A binder for this fibronectin type III domain-containing protein from Bacillota must recognize a surface of β-strands and loops, where backbone groups need hydrogen-bond partners and nonpolar side chains lie among polar and charged ones.

Target: MTTGTLVVTFLNSHFDQKGYVGKYHFILYRVCDPANIIHTFRGQLASGERKSYTVSGLEPGNYYLVGLQLPDPKPGNIRTHPIMIYAGIETVYDVCYLKNSAADID

Starting nanobody: QVQLQESGGGLVQTGGSLRLSCKASGRTDNIELMAWSRQAPGKQREFVASIDLSDGDTYYSGSVKGRFTVSRDNAKETVYLQMNDLKPEDSAVYYCAAEDRRDTSGTILIHLYWGRGTQVTVSS

Backbone model:
């Protein structure tokens, strides 16, 4: 089986006056198999910082990249990113997040 | 490079048990997670179970939770899948997978390795 590659970059797009550092927590899973978490991307970035991941060895097909806001009873609006992986192809995807993708604290 | 070798598959009666093994060899120093998936004829490969090699946390699909147990040896070179109360719908080729992680200055490199699979057949 020829596999594909995902290059995903997370960018903290949140700007505030206090040098905000925002956490990100995203999962990548195959469509129709949400129990199959391929990889969990976690970290923290200062506003304007970015971090890239190169994920190779992926079975070709449809994936979702989903931001986890735990606990998050409300929104999924920016948290689901459909991604198609093709055999032998590198797919590049950028994610701009504004607040902690894992949790929103009042 | 990492090589994964599954073993322990076979034919078993409904309600029976099997234990699968997956041995990782080669450059295994950066393997952080190992997992089991399965594929029945005409179906998409589906997740079964995984174990995080750093802390031992385990995860299961809903269809196997309570019946299957994933574990590892002390050297973290072999991962097991204990399958109890087997049903005909558990019949599939079972694949071992491993996730390598290497942090670099430019990007974090994640590579997914797959084994060749072992057949499990559960008869009525």
């Amino acid at each position: 089986m020829t596999t594909g590659t995902l290059v995903v970059t997370f960018l903290n797009s949140h700007f505030d006056q206090k040098g905000y550092v925002g956490k990100y927590h995203f999962i990548l899973y195959r469509v129709c198999d949400p129990a199959n978490i391929i990889h969990t991307f976690r970290g923290q970035l200062a506003s304007g910082e970015r971090k890239s991941y190169t994920v190779s060895g992926l079975e070709p097909g449809n994936y979702y990249l989903v931001g986890l806001q735990l606990p998050d009873p409300k929104p999924g609006n920016i948290r689901t990113h459909p991604i198609m992986i093709y055999a032998g192809i590198e797919t590049v995807y950028d994610v701009c997040y504004l607040k902690n993708s894992a949790a929103d604290i009042d | 490079q990492v090589q994964l070798q599954e073993s322990g598959g076979g034919l078993v009666q409904t309600g029976g048990s099997l234990r699968l093994s997956c041995k990782a060899s080669g450059r295994t120093d950066n393997i952080e997670l190992m997992a089991w998936s399965r594929q029945a004829p005409g179906k998409q490969r589906e997740f079964v179970a995984s174990i995080d090699l750093s802390d031992g946390d385990t995860y299961y699909s809903g269809s196997v939770k309570g019946r299957f147990t994933v574990s590892r040896d002390n050297a973290k070179e072999t991962v097991y899948l204990q399958m109890n109360d087997l049903k005909p719908e558990d019949s599939a080729v079972y694949y071992c997978a491993a996730e390598d992680r290497r942090d670099t200055s430019g990007t974090i490199l994640i590579h997914l390795y797959w084994g060749r699979g072992t057949q499990v057949t559960v008869s009525s």

Every structure and outcome here reflects a computer's prediction, not an experiment. Numbering runs sequentially along each chain, and residues belong to the nanobody unless marked as the target's. Each variant is made from, and compared with, the best design so far, called the reference. Initially, the CDR3 loop pairs backbone to backbone with the target strand from S52 to S56.

## Variant 1

Problem: What do I108L and I110W do in CDR3?

Solution: Predicted binding is greatly reduced. In the reference, I108 packs against target K51 and Y53, and I110 against target H39 and V55. Tryptophan may be too bulky here, but the variant has no reliable pose to show its contacts.

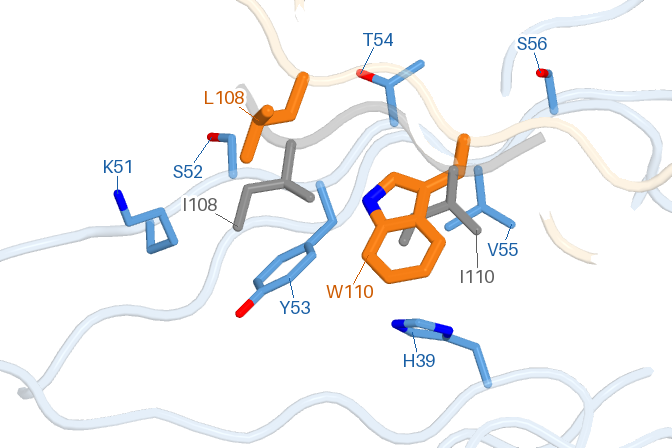
I108L and I110W overlaid on the reference pose near target H39, Y53 and V55, with old side chains gray, new ones orange and target residues blue. In every panel, a dashed line is a polar contact in that particular model; some don't hold up in repeat predictions, and the text doesn't count them.

## Variant 2

Problem: How does I108L fare with L112F, also in CDR3?

Solution: The predicted effect is strongly negative. L112 normally rests against target G57 and L58. A rigid ring might fit poorly there, though without a dependable pose neither mutation can be singled out.

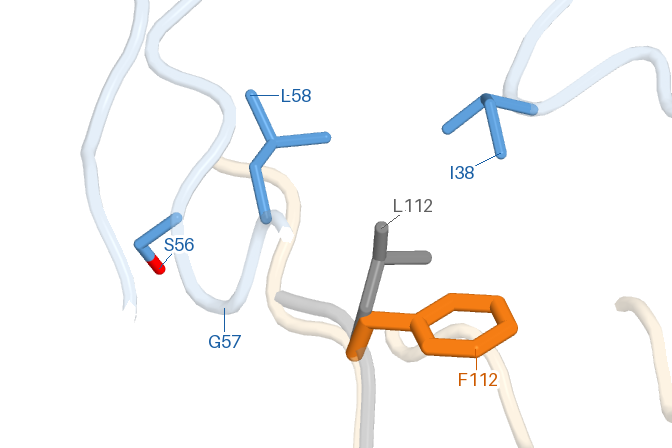
L112F overlaid on the reference pose near target S56, G57 and L58.

## Variant 3

Problem: What follows from G106V and I110D in CDR3?

Solution: Predicted binding drops sharply, and no pose is trustworthy. G106 only grazes target S52. Valine restricts the backbone, while aspartate could put a charge against nonpolar target V55.

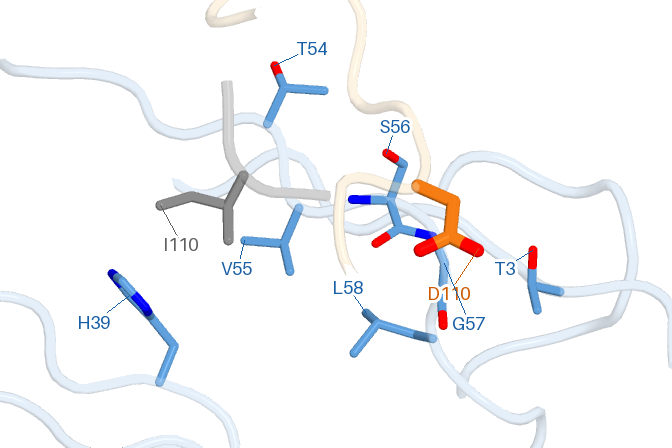
I110D overlaid on the reference pose near target H39 and V55.

## Variant 4

Problem: Do D29F and E32D in CDR1, with D100E in CDR3, matter?

Solution: Predicted binding is reduced, and the pose becomes uncertain. None of the original residues touches the target steadily, so contacts do not explain this.

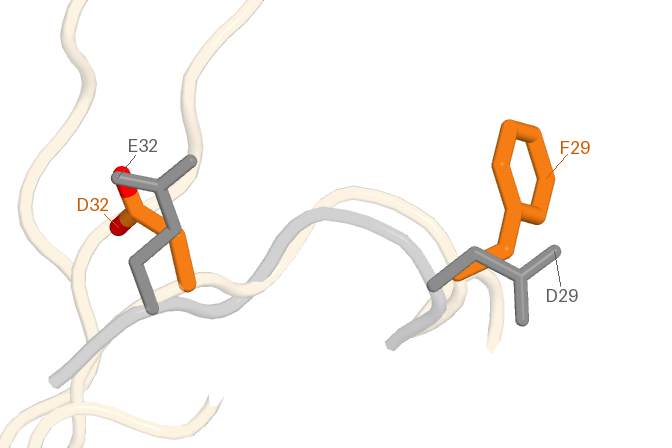
D29F and E32D, with no target residue close enough to draw.

## Variant 5

Problem: What happens with L109V and I110F in CDR3?

Solution: The predicted effect is large and negative, with no clear placement. Valine may shorten the reach of L109 to target T54, and phenylalanine may crowd the space I110 fills.

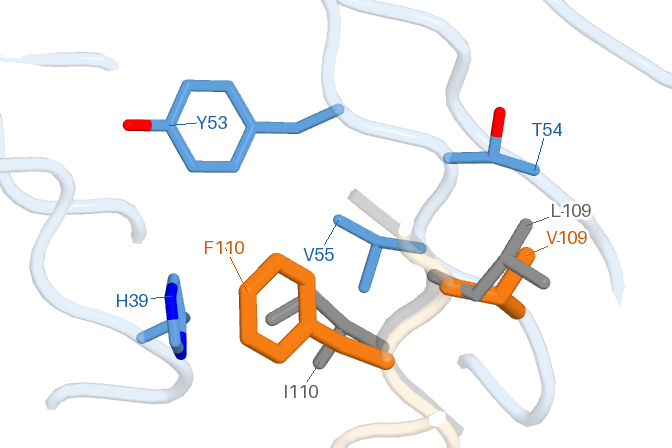
L109V and I110F overlaid on the reference pose near target H39, T54 and V55.

## Variant 6

Problem: How do I110G and L112F combine?

Solution: Predicted binding is reduced. Glycine removes the side chain covering target H39 and V55 and could loosen the paired strand. The pose is unresolved, and L112F may contribute.

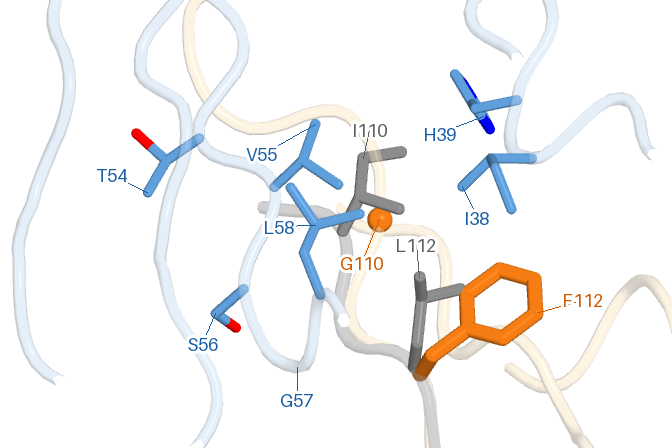
I110G and L112F overlaid on the reference pose near target H39, V55 and G57.

## Variant 7

Problem: What if I108L accompanies H111G in CDR3?

Solution: The predicted effect is negative, without a convincing pose. H111 packs against and hydrogen-bonds to target S56, a role glycine has no side chain to fill.

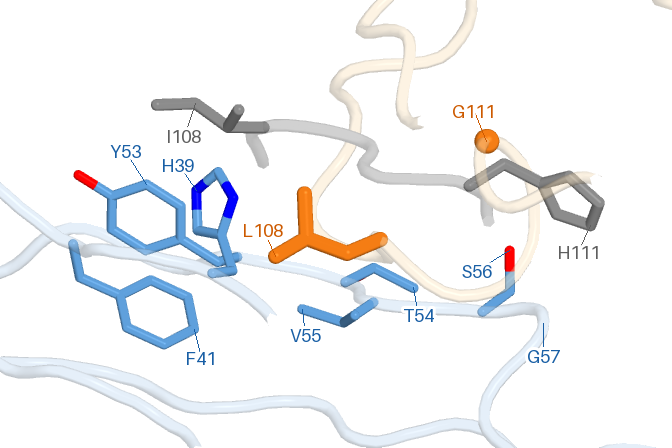
I108L and H111G overlaid on the reference pose near target Y53 and S56.

## Variant 8

Problem: What comes of L109S with I110L?

Solution: Predicted binding is reduced and placement is unclear. Serine offers target T54 less surface. Leucine keeps isoleucine's size but lacks its strand-favoring β-branch, which may matter where backbones pair.

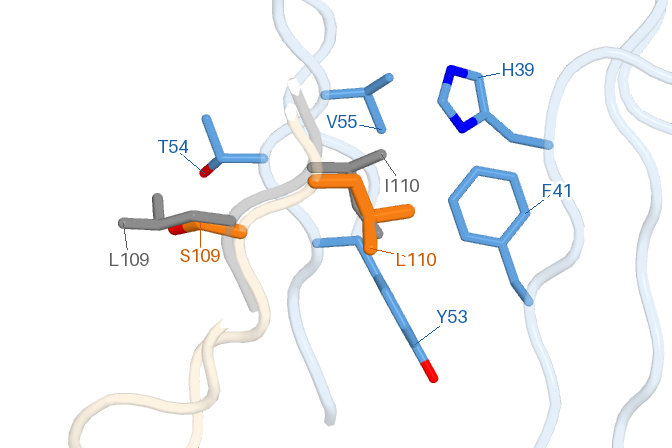
L109S and I110L near target H39, T54 and V55.

## Variant 9

Problem: How does the design respond to L33Y in CDR1 and H111D?

Solution: The predicted effect is negative. L33 has no steady target contact, while aspartate may not reproduce the hold of H111 on target S56. No firm pose confirms this.

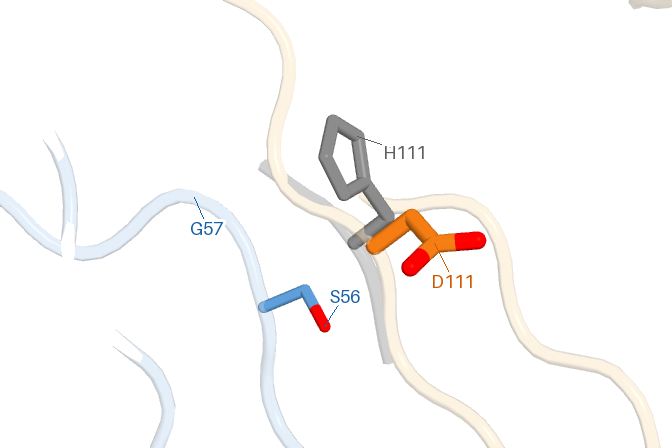
H111D near target S56 and G57.

## Variant 10

Problem: What do I108V, L109S and H111K do together?

Solution: Predicted binding is reduced, with the pose in doubt. Smaller side chains could weaken packing against target K51, Y53 and T54, and flexible lysine replaces the ring beside target S56.

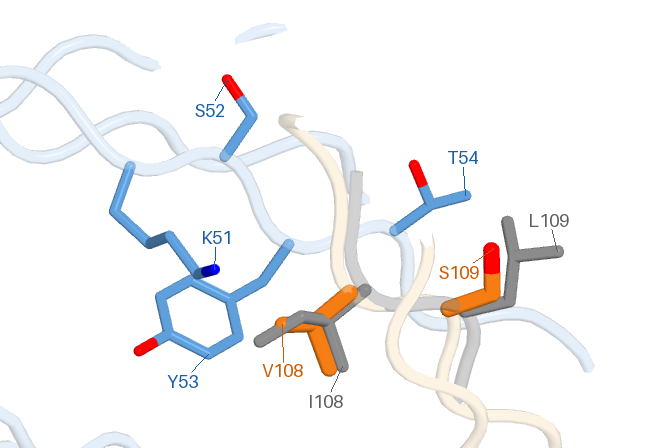
I108V and L109S near target K51, Y53 and T54.

## Variant 11

Problem: And I108V with L109T?

Solution: The predicted effect is negative, and the pose unreliable. Both replacements suit strands but are smaller, so strand preference may not compensate for lost packing against target Y53 and T54.

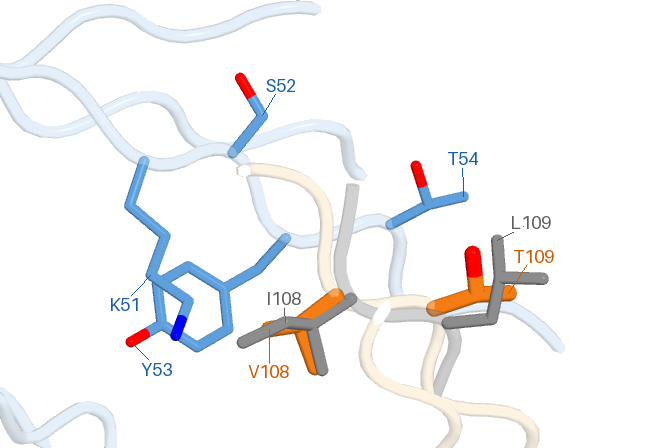
I108V and L109T near target K51, Y53 and T54.

## Variant 12

Problem: What is the effect of I110V and L112T?

Solution: Predicted binding is much reduced, with no credible pose. Valine offers less surface to target V55, and threonine brings a hydroxyl where leucine meets target L58. The starting design remains the reference.

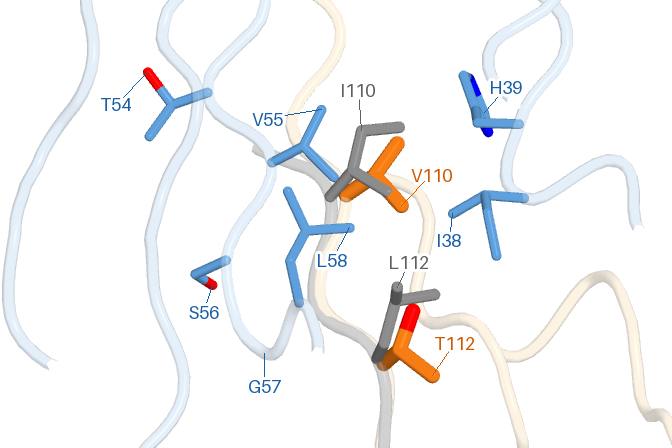
I110V and L112T overlaid on the reference pose near target V55, G57 and L58.

## Variant 13

Problem: What do T107H, I108E and L112I bring to CDR3?

Solution: Predicted binding is greatly improved, and this becomes the reference. E108 keeps the backbone pairing and the packing against target Y53, and adds a hydrogen bond to target H39. H107 retains threonine's hydrogen bond to target T54 but loses those to the target backbone. I112 keeps target S56 and G57 while releasing target L58.

Elsewhere, D103 gains a salt bridge to target K51, and framework Q44 reaches target R30 and V31. Acidic groups plausibly suit this lysine- and histidine-bearing patch, though no mutation is tested alone.

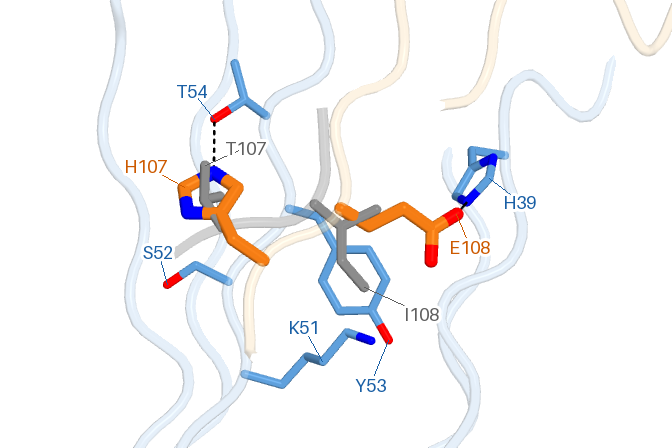
T107H and I108E near target H39, K51, Y53 and T54.

## Variant 14

Problem: What happens when E99R, in CDR3, accompanies the reversion H107T?

Solution: The predicted effect is positive, and both mutations carry forward. E99 hydrogen-bonds to target H39, whereas the long R99 reaches the backbone of target I38. T107 only brushes the strand that H107 bonded to. Framework R45 gains a backbone hydrogen bond to target R30 as Q44 lets go, suggesting a small shift in seating.

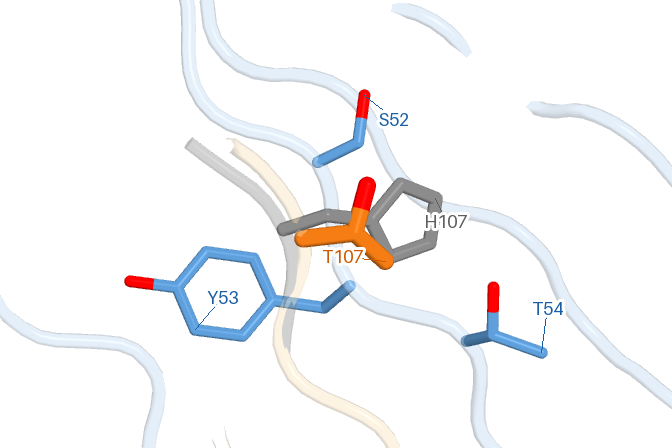
H107T near target S52, Y53 and T54.

## Variant 15

Problem: How do R99E and L109R fare?

Solution: Predicted binding falls steeply. E99 returns to target H39, giving up target I38, and R109 scarcely meets target T54, where leucine packs. R45 loses its bond to target R30 as Q44 returns. This fits a preference for arginine at 99, but L109R could also be responsible.

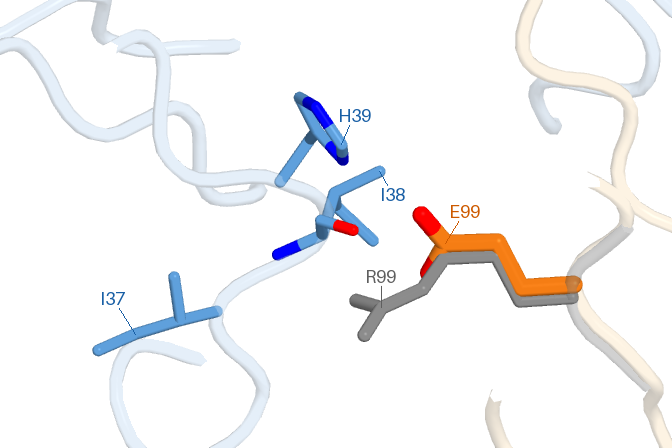
R99E near target I37, I38 and H39.

## Variant 16

Problem: What do D100E and D103E change in CDR3?

Solution: Predicted binding is improved, making this the reference. Position 100 still has no steady contact, E103 preserves the salt bridge to target K51, and L109 stops packing against target T54. Glutamate's extra reach might ease the bridge's geometry, but the contacts offer no clear explanation.

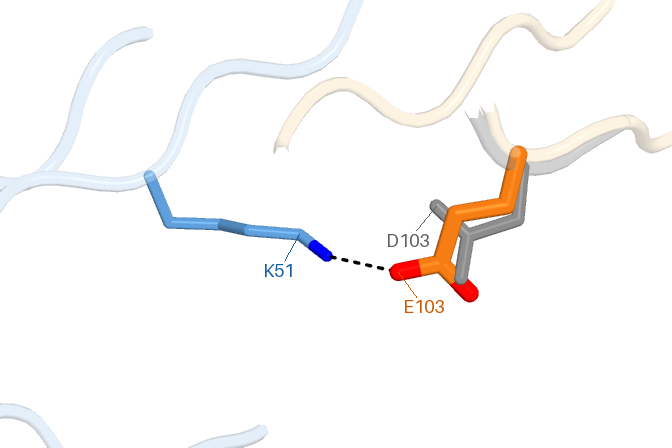
D103E beside target K51.

## Variant 17

Problem: What results from Y59D in CDR2, with G106D and I110T?

Solution: The predicted effect is strongly negative, although D106 adds backbone pairing with target S52. T110 keeps its backbone bonds and its packing against target H39 and V55, but loses target Y53. D59 loses tyrosine's faint touch on target A35. Framework F47 also leaves target A35, and E108 stops packing against target K51 while bonding to target H39. Lost packing may outweigh the added hydrogen bonds.

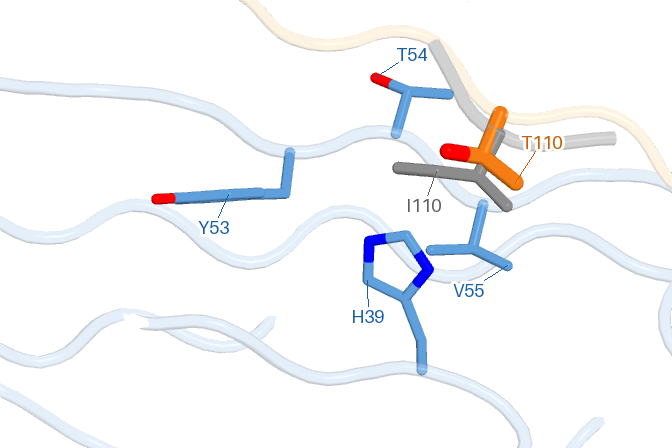
I110T near target H39, Y53 and V55.

## Variant 18

Problem: How do G106A, E108A and I112V perform?

Solution: Predicted binding is severely reduced, leaving no dependable pose. In the reference, E108 forms a salt bridge with target K51, which alanine cannot do. Stiffening position 106, or trimming I112 beside target G57, may also contribute.

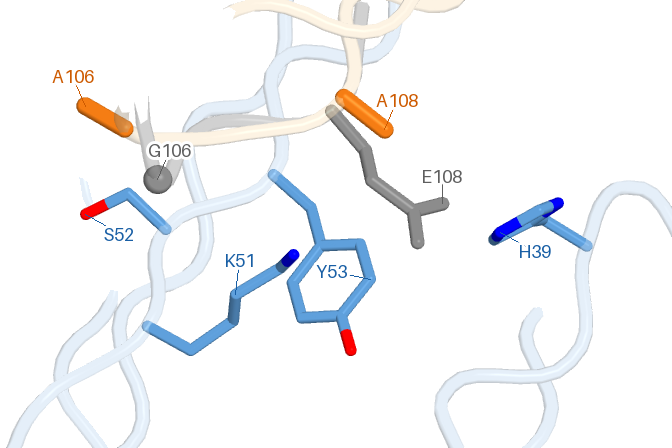
G106A and E108A overlaid on the reference pose near target K51, S52 and Y53.

## Variant 19

Problem: What about Y59Q, E103D and I112T?

Solution: The predicted effect is markedly negative, and placement is uncertain. Y59 barely meets target A35, and aspartate at 103 can bridge to target K51, as variant 13 shows. Suspicion therefore falls on polar threonine beside target G57, as in variant 12, without proof.

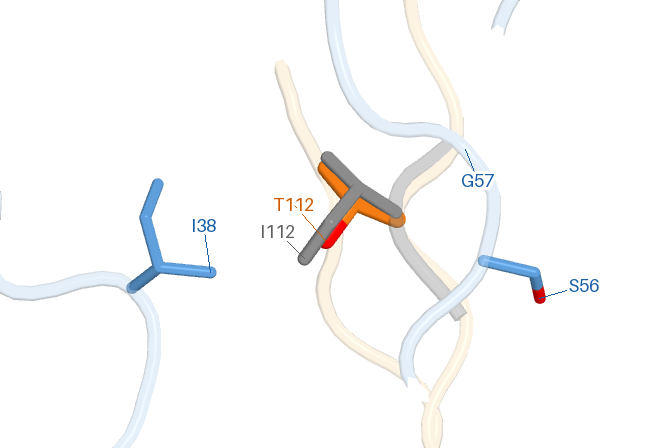
I112T overlaid on the reference pose near target I38, S56 and G57.

## What the predictions favor

The best design is variant 16, carrying E99R, D100E, D103E, I108E and L112I. Its modelled interface is confident, and its predicted binding is greatly improved over the start.

Final nanobody: QVQLQESGGGLVQTGGSLRLSCKASGRTDNIELMAWSRQAPGKQREFVASIDLSDGDTYYSGSVKGRFTVSRDNAKETVYLQMNDLKPEDSAVYYCAARERRETSGTELIHIYWGRGTQVTVSS

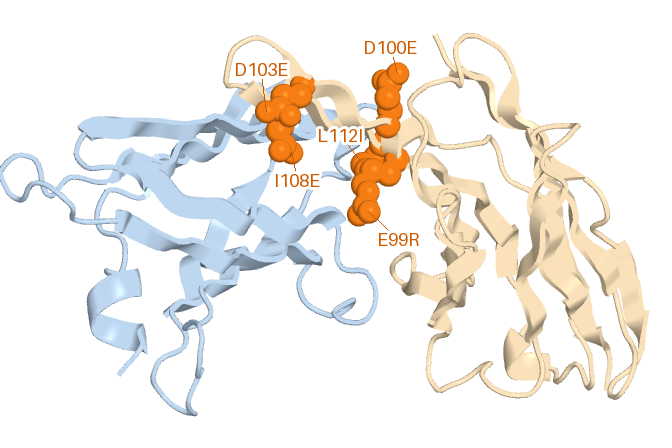
The final complex, with the target pale blue, the nanobody pale orange and side chains that differ from the start as orange spheres.

The predictions favor a CDR3 strand whose backbone at 108, 110 and 112 pairs with target S52, T54 and S56. They favor glutamates at 103 and 108 facing target K51, isoleucine at 110 covering target H39, Y53 and V55, histidine at 111 against target S56, and an aliphatic residue such as isoleucine at 112. R99 reaches the backbone of target I38, while framework R45, F47 and W114, never varied, engage target R30 and E59, the D33–N36 loop, and G57, respectively.

Predicted binding is reduced in every variant that replaces G106, L109, I110 or H111, or puts phenylalanine, threonine or valine at 112. Those changes are best avoided, with the caveat that each comes alongside other mutations.